Substitutions in a nanobody against a Pseudomonas DUF3892 protein

The surface this nanobody covers on its target, a DUF3892 domain-containing protein from Pseudomonas, spans a helix, neighbouring strands and loops, and mixes hydrophobic with polar side chains.

Target sequence: MYIQRIRVSKQTGNIVYVAAYEPGSDTFYWVHRGFIAQLINQGVPFNTRYKKGENWVTGARVEVYEGDFLRTVANGTERDNLESLPTEKV

Starting nanobody: QVQLQESGGGLVQAGGSLRLSCAASGNISRFYVMGWYRQAPGKEREFVAGIGYSGSTYYADSVKGRFTISRDNAKNTVYLQMNSLKPEDTAVYYCAVVAVQVTPEPSLRMYWGQGTQVTVSS

A model of the two together, with the target as the first chain:
Amino acid sequence: MYIQRIRVSKQTGNIVYVAAYEPGSDTFYWVHRGFIAQLINQGVPFNTRYKKGENWVTGARVEVYEGDFLRTVANGTERDNLESLPTEKV
Amino acid sequence: QVQLQESGGGLVQAGGSLRLSCAASGNISRFYVMGWYRQAPGKEREFVAGIGYSGSTYYADSVKGRFTISRDNAKNTVYLQMNSLKPEDTAVYYCAVVAVQVTPEPSLRMYWGQGTQVTVSS
């Protein structure tokens, strides 16, 4: 599963929602980060995904930390991180 | 196909309690989460609470400490115990399921119930 866009709280700066996409689809759902955390804890793999030119590139693995927060597994590439994704403030 | 049936809504005085139930039926992937959203008139549908298969729970800040989500895996049912209800909790409450199939290819489905009305009078 892929995360390509995020929504963050204006109040806290924390991620609240993520846009979750199927591979090869334009269809997405705004899903609360806690649902994503629970799916990851069940064993569903999530990665970031971003465009490089005209092509999609699979980014970093997403992991759960401190209960139900999301972060990317460190890989030395800033562009792979959750914080480098297209972001809306809510 | 997943079908969701909410129950337990109604009218309650402020400070009172209600317990909502949501039974899920149909072909559900083993990878799924269940939860509750609510929608007040003129507002967007907002997250309330969620629970994973392992029992991990999380809550919107506005309900934390007052609402408790729980799950009966044998019945494939989630419950929302709502205590210390306020007029601001008045909304239609929707059960939600996010289901993921990882084989042969990852796919995601979000399912909604029909909703159950909760009205909290002052």

Every structure and binding effect here is computed rather than measured. Numbering runs sequentially along each chain, not by an antibody scheme. Each step makes substitutions in the binder, starting from the best design so far.

Step 1 makes F31N and L108V. In CDR1, F31 rests on target Q42 and V44; in CDR3, L108 touches target M1 and A20. Is the variant predicted to at least match the starting design?

Prediction: No, it falls far short and is dropped. No reliable bound structure emerges, so contacts cannot explain the loss.

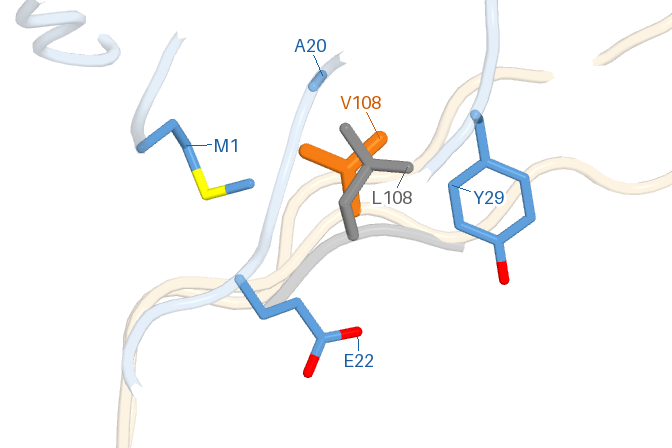
L108V overlaid on the earlier pose, with the old side chain gray, the new one orange, and target M1, A20, E22 and Y29 blue. Here and below, any dashes link polar atoms that lie close in one sampled model; only those that persist from model to model count as bonds in the text.

Step 2 makes V100M and P106F in CDR3. V100 contacts target M1, L39 and V44, and P106 meets target M1. Is this variant worth synthesizing for tighter binding?

Prediction: No, it probably binds much worse. Both new residues touch target V44, F106 also reaches target P45, and binder F31 loses its contacts. The larger side chains may crowd this patch.

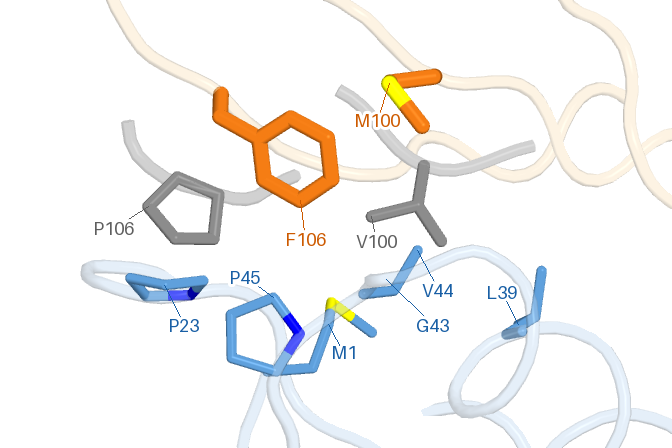
V100M and P106F near target M1, L39, V44 and P45.

Step 3 combines F31I with S56N and T57A in CDR2. F31 lies against target Q42 and V44, S56 grazes target Q38, and T57 has no lasting contact. Is any binding benefit expected?

Prediction: None; the set is a large liability. I31 loses the target, while N56 and A57 behave like their predecessors. Losing the aromatic ring is a plausible cause, though not an isolated one.

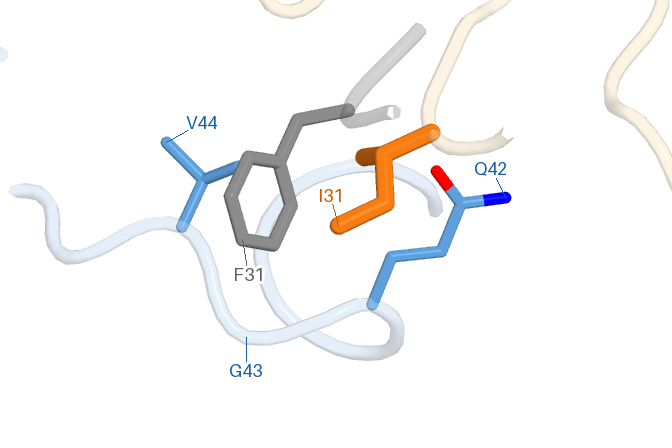
F31I beside target Q42, G43 and V44.

Step 4 pairs F31I with V100G, replacing the ring on target Q42 and V44 and the valine on target M1, L39 and V44. Is modelled binding better or worse?

Prediction: Worse, so the starting design stays. Neither new residue keeps a steady contact, probably for lack of reach. The contacts do not clearly explain why this costs less than step 3.

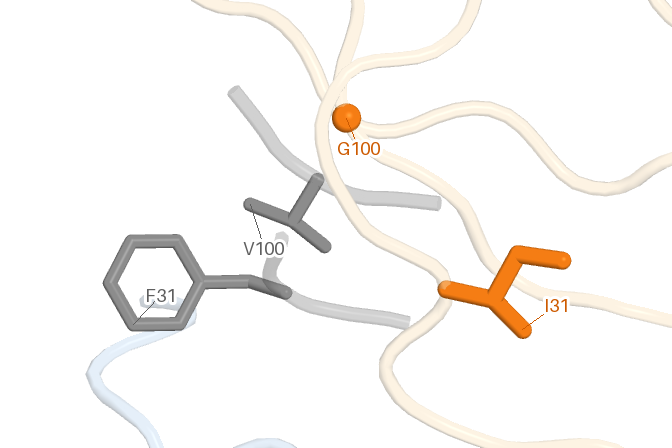
F31I and V100G, with the old binder overlaid on the new pose and no target residue near enough to draw.

Step 5 makes L108F and M110Q in CDR3. L108 touches target M1 and A20, and M110 leans on target Y29. Is the variant expected to hold its own against the best design so far?

Prediction: Yes, and it surpasses it, so both substitutions carry forward. F108 keeps the old contacts, adds target E22, Y29, V31 and F46, and forms a backbone hydrogen bond to E22. Q110 stays on target Y29. The ring probably fills a hydrophobic hollow better than leucine, although the two substitutions are not tested separately.

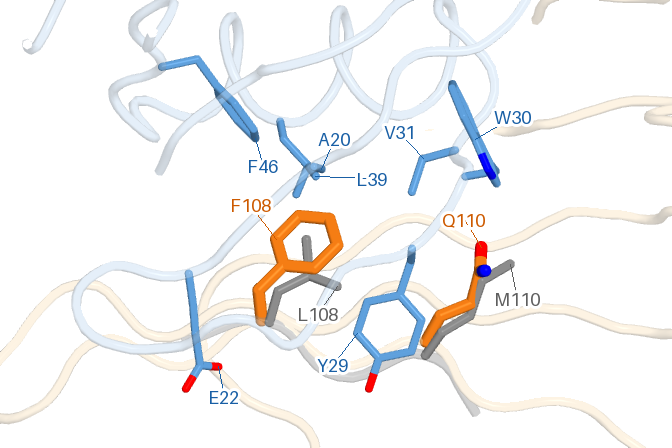
L108F and M110Q among target A20, E22, Y29, V31 and F46.

Step 6 makes V102R in CDR3, where the valine sits against target V44 and P45. Is it worth making if the goal is tighter binding?

Prediction: No, it probably binds far worse. R102 hydrogen-bonds to the backbone of target Q42, but binder Y32 loses its own bond to Q42 and binder Y37 leaves target F35. A long, charged side chain seems ill suited to this nonpolar spot.

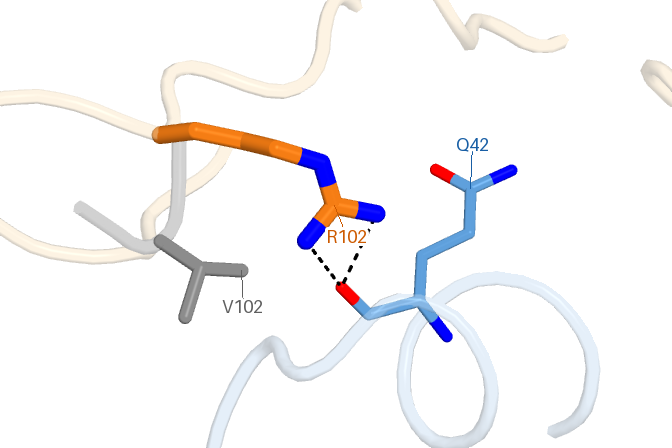
V102R near target Q42, with the old binder overlaid on the new pose.

Step 7 makes S54R and S56N in CDR2 and S107T in CDR3. The first two serines brush target Q38, and the third brushes target M1 and E22. Is there any computed gain?

Prediction: Yes, a benefit, and all three are kept. R54 has no stable contact, and N56 and T107 touch as lightly as the serines did, so the contacts leave the gain unexplained.

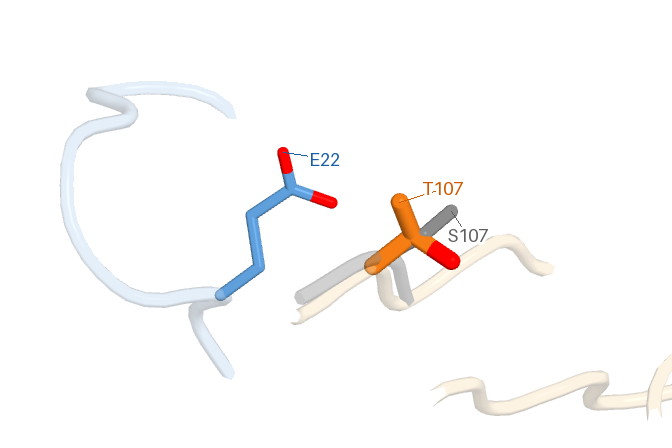
S107T beside target E22.

Step 8 makes Y32V in CDR1, where the tyrosine forms a backbone hydrogen bond to target Q42. Does this strengthen or weaken predicted binding?

Prediction: It weakens it greatly, and no dependable pose is found. Valine retains the backbone groups, so the tyrosine side chain may help to shape the loop.

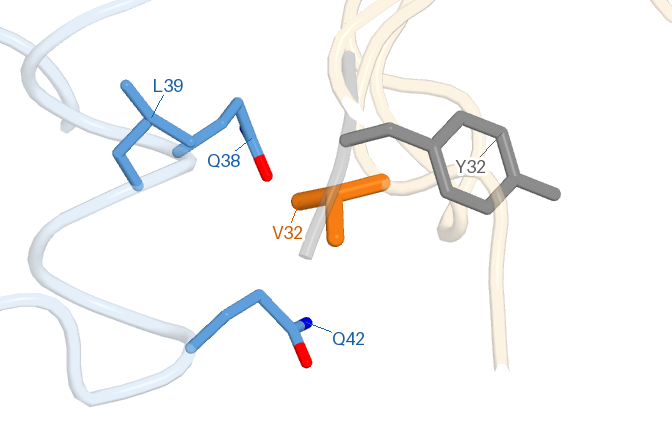
Y32V near target Q38, L39 and Q42.

Step 9 makes V100D and Q110F. V100 contacts target L39 and V44, while Q110 rests on target Y29 and hydrogen-bonds to the backbone of target W30. Does the modelled variant clear the bar set by the best design so far?

Prediction: No, it falls well short. The binder shifts: F110 settles on target M1, A20, Y29 and V31, D100 disengages, and binder Y32 loses its hydrogen bond. A charge facing hydrophobic residues is probably costly, but the new ring could also drive the shift.

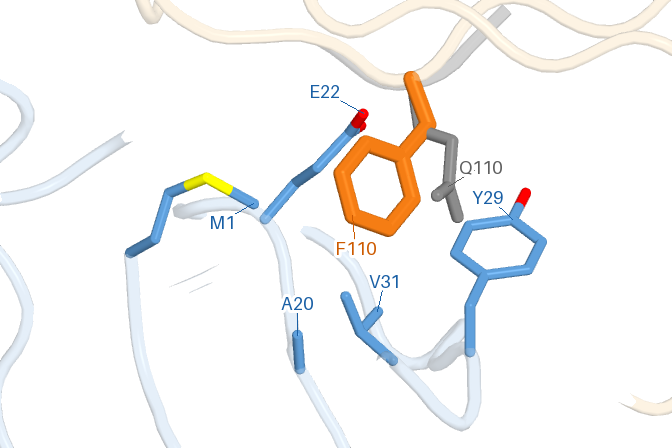
Q110F near target M1, A20, E22, Y29 and V31, with the old binder overlaid on the new pose.

Step 10 makes Y53Q in CDR2, where the tyrosine now only skims target Q42. Would tighter binding be likely to repay its synthesis?

Prediction: Probably not; binding looks unchanged, and Y53 stays. Q53 sits more firmly against target Q42, which suggests that this contact adds little.

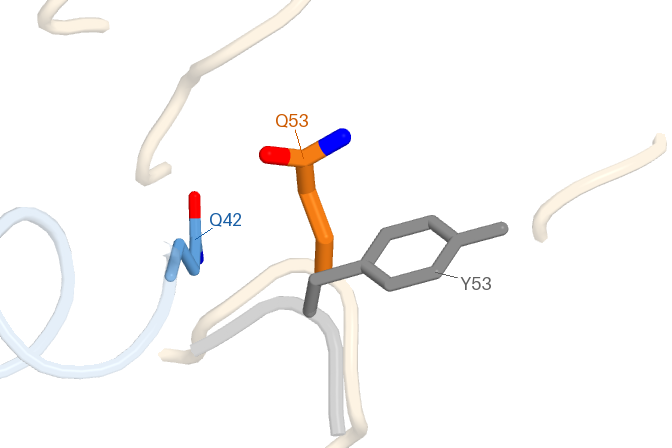
Y53Q beside target Q42.

Step 11 makes G52I in CDR2 and R109V in CDR3. G52 lightly touches target Q38, and R109 forms a salt bridge with target E22. Does the pair bring any predicted benefit?

Prediction: None; it is a severe liability, with no trustworthy pose. Bulk replacing glycine, removal of the salt bridge, or both could be responsible.

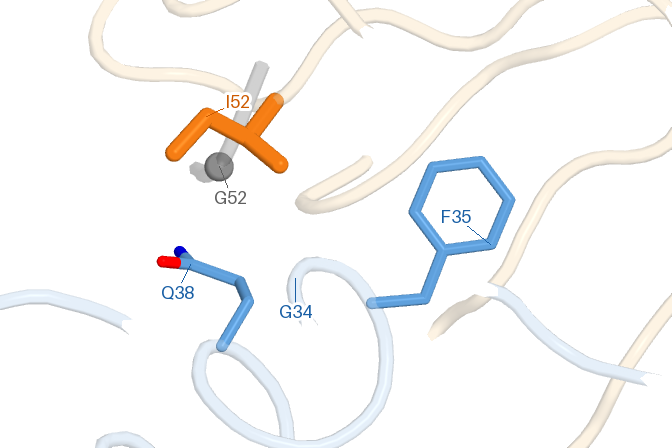
G52I near target G34, F35 and Q38.

Step 12 makes Y58F in CDR2, where the tyrosine currently contacts target Q38 and D68. Is computed binding better or worse?

Prediction: Better, and F58 carries forward. It lies against target H32, G34, F35 and Q38, while binder F108 gains target I36. Without its polar hydroxyl, the ring may settle more closely onto the start of the helix.

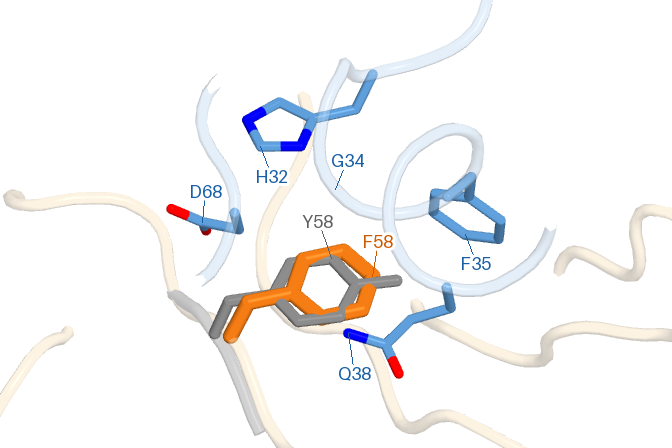
Y58F among target H32, G34, F35, Q38 and D68.

Step 13 makes F58I, replacing that ring on target H32, G34, F35 and Q38. Is the variant predicted to be at least as good as the best design so far?

Prediction: No, it falls short. I58 touches target G34, Q38 and D68 but misses H32 and F35. A branched side chain apparently cannot cover the same surface as a flat ring.

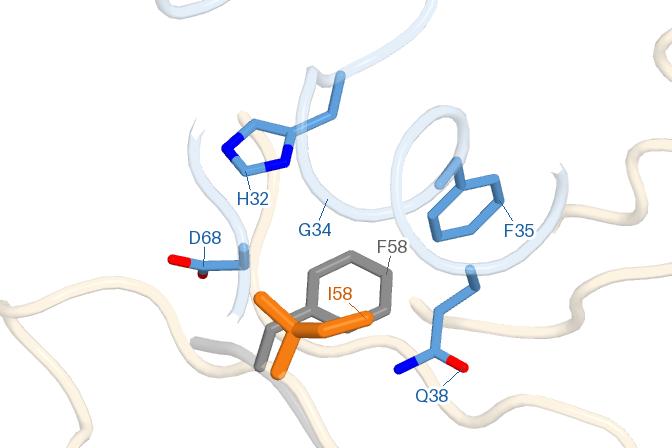
F58I among target H32, G34, F35, Q38 and D68.

Step 14 makes P106A and F108A. P106 meets target M1 and P23, and F108 sits among target M1, A20, E22, Y29, V31, I36 and F46. Is this one worth synthesizing for higher affinity?

Prediction: No, it probably binds far more weakly. Both alanines make only glancing contact, and binder F31 and Y32 lose their hold on target Q42. Emptying the hollow likely matters, though proline's stiffening of the loop is lost too.

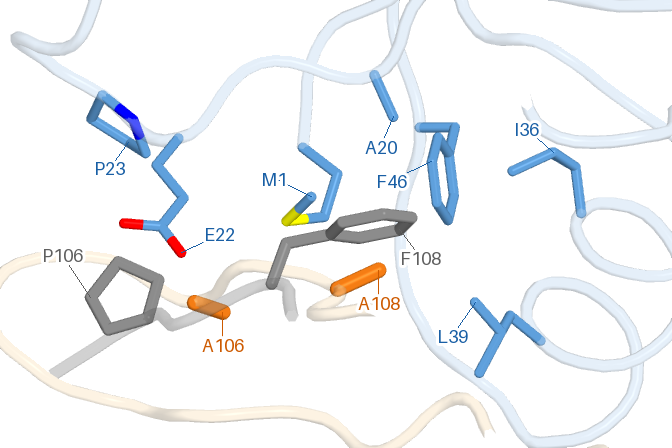
P106A and F108A near target M1, A20, P23, I36 and F46.

Step 15 makes N56L, F108R and R109W. N56 grazes target Q38, F108 occupies the hollow, and R109 pairs with target E22. Is any advantage in binding expected?

Prediction: None; the combination is a heavy liability. L56 rests on target Q38, R108 only brushes target Y29, and W109 takes over much of the hollow without the salt bridge. A ring supplied from the neighbouring position seems not to make up for what is lost.

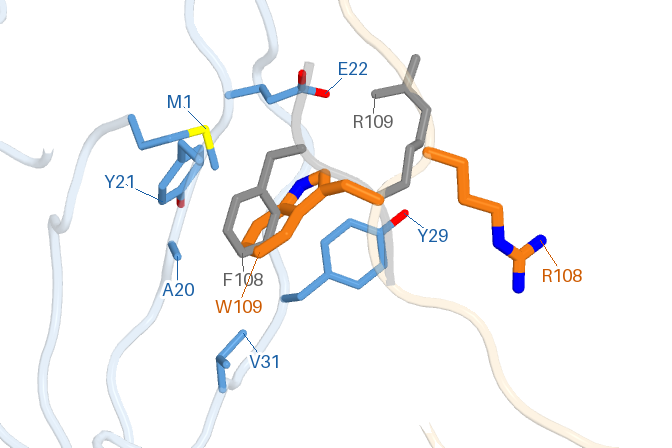
F108R and R109W near target M1, A20, E22, Y29 and V31, with the old binder overlaid on the new pose.

Step 16 makes R54N, F58L and Q110L. R54 has no steady partner, F58 covers the start of the target helix, and Q110 engages target Y29 and W30. Does predicted binding end up better or worse?

Prediction: Worse, so none is kept. N54 stays free, L58 misses target H32 and F35, and L110 keeps target Y29 but loses the hydrogen bond to W30. Either loss could contribute.

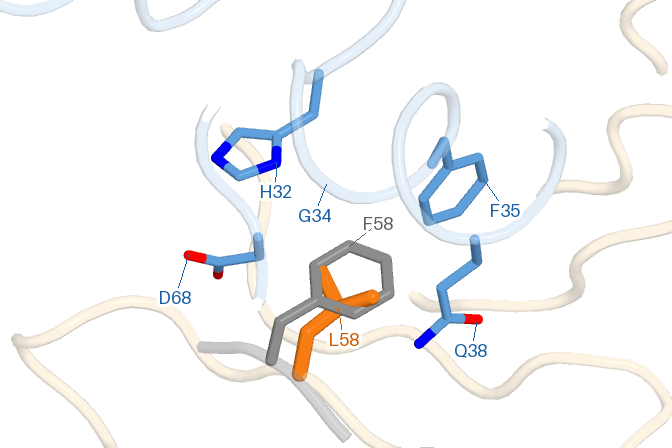
F58L among target H32, G34, F35, Q38 and D68.

The best design overall comes from step 12. It carries S54R, S56N, Y58F, S107T, L108F and M110Q, and is predicted to bind far better than the start, with a confidently modelled interface.

Final nanobody: QVQLQESGGGLVQAGGSLRLSCAASGNISRFYVMGWYRQAPGKEREFVAGIGYRGNTFYADSVKGRFTISRDNAKNTVYLQMNSLKPEDTAVYYCAVVAVQVTPEPTFRQYWGQGTQVTVSS

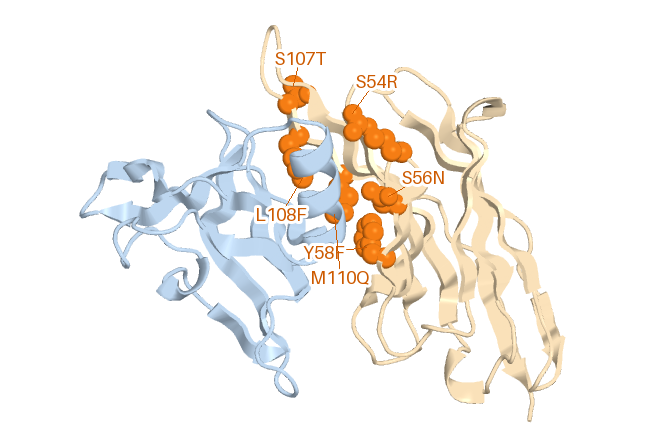
The final complex, with the target pale blue, the binder pale orange, and side chains that differ from the start as orange spheres.

Against this target, the predictions favor phenylalanine at two binder positions: 108, in the hollow around target A20, V31 and F46, and 58, against target H32 and F35. The evidence is cleanest at 58, where single substitutions place it above tyrosine and isoleucine. Binder V33, Y37, F47 and V98 also surround target F35, but are never varied.

The favored designs keep binder F31 and Y32 by target Q42, small hydrophobic V100 and V102 by target V44, and P106 by target M1. Binder R109 supplies a positive charge for target E22, and Q110 a hydrogen bond to the target backbone. Of these, only Y32 and V102 are tested alone. The predictions argue against charge or extra bulk at binder 100 and 102, a small or charged residue at 108, and aliphatic replacements for the rings at 31, 32 and 58.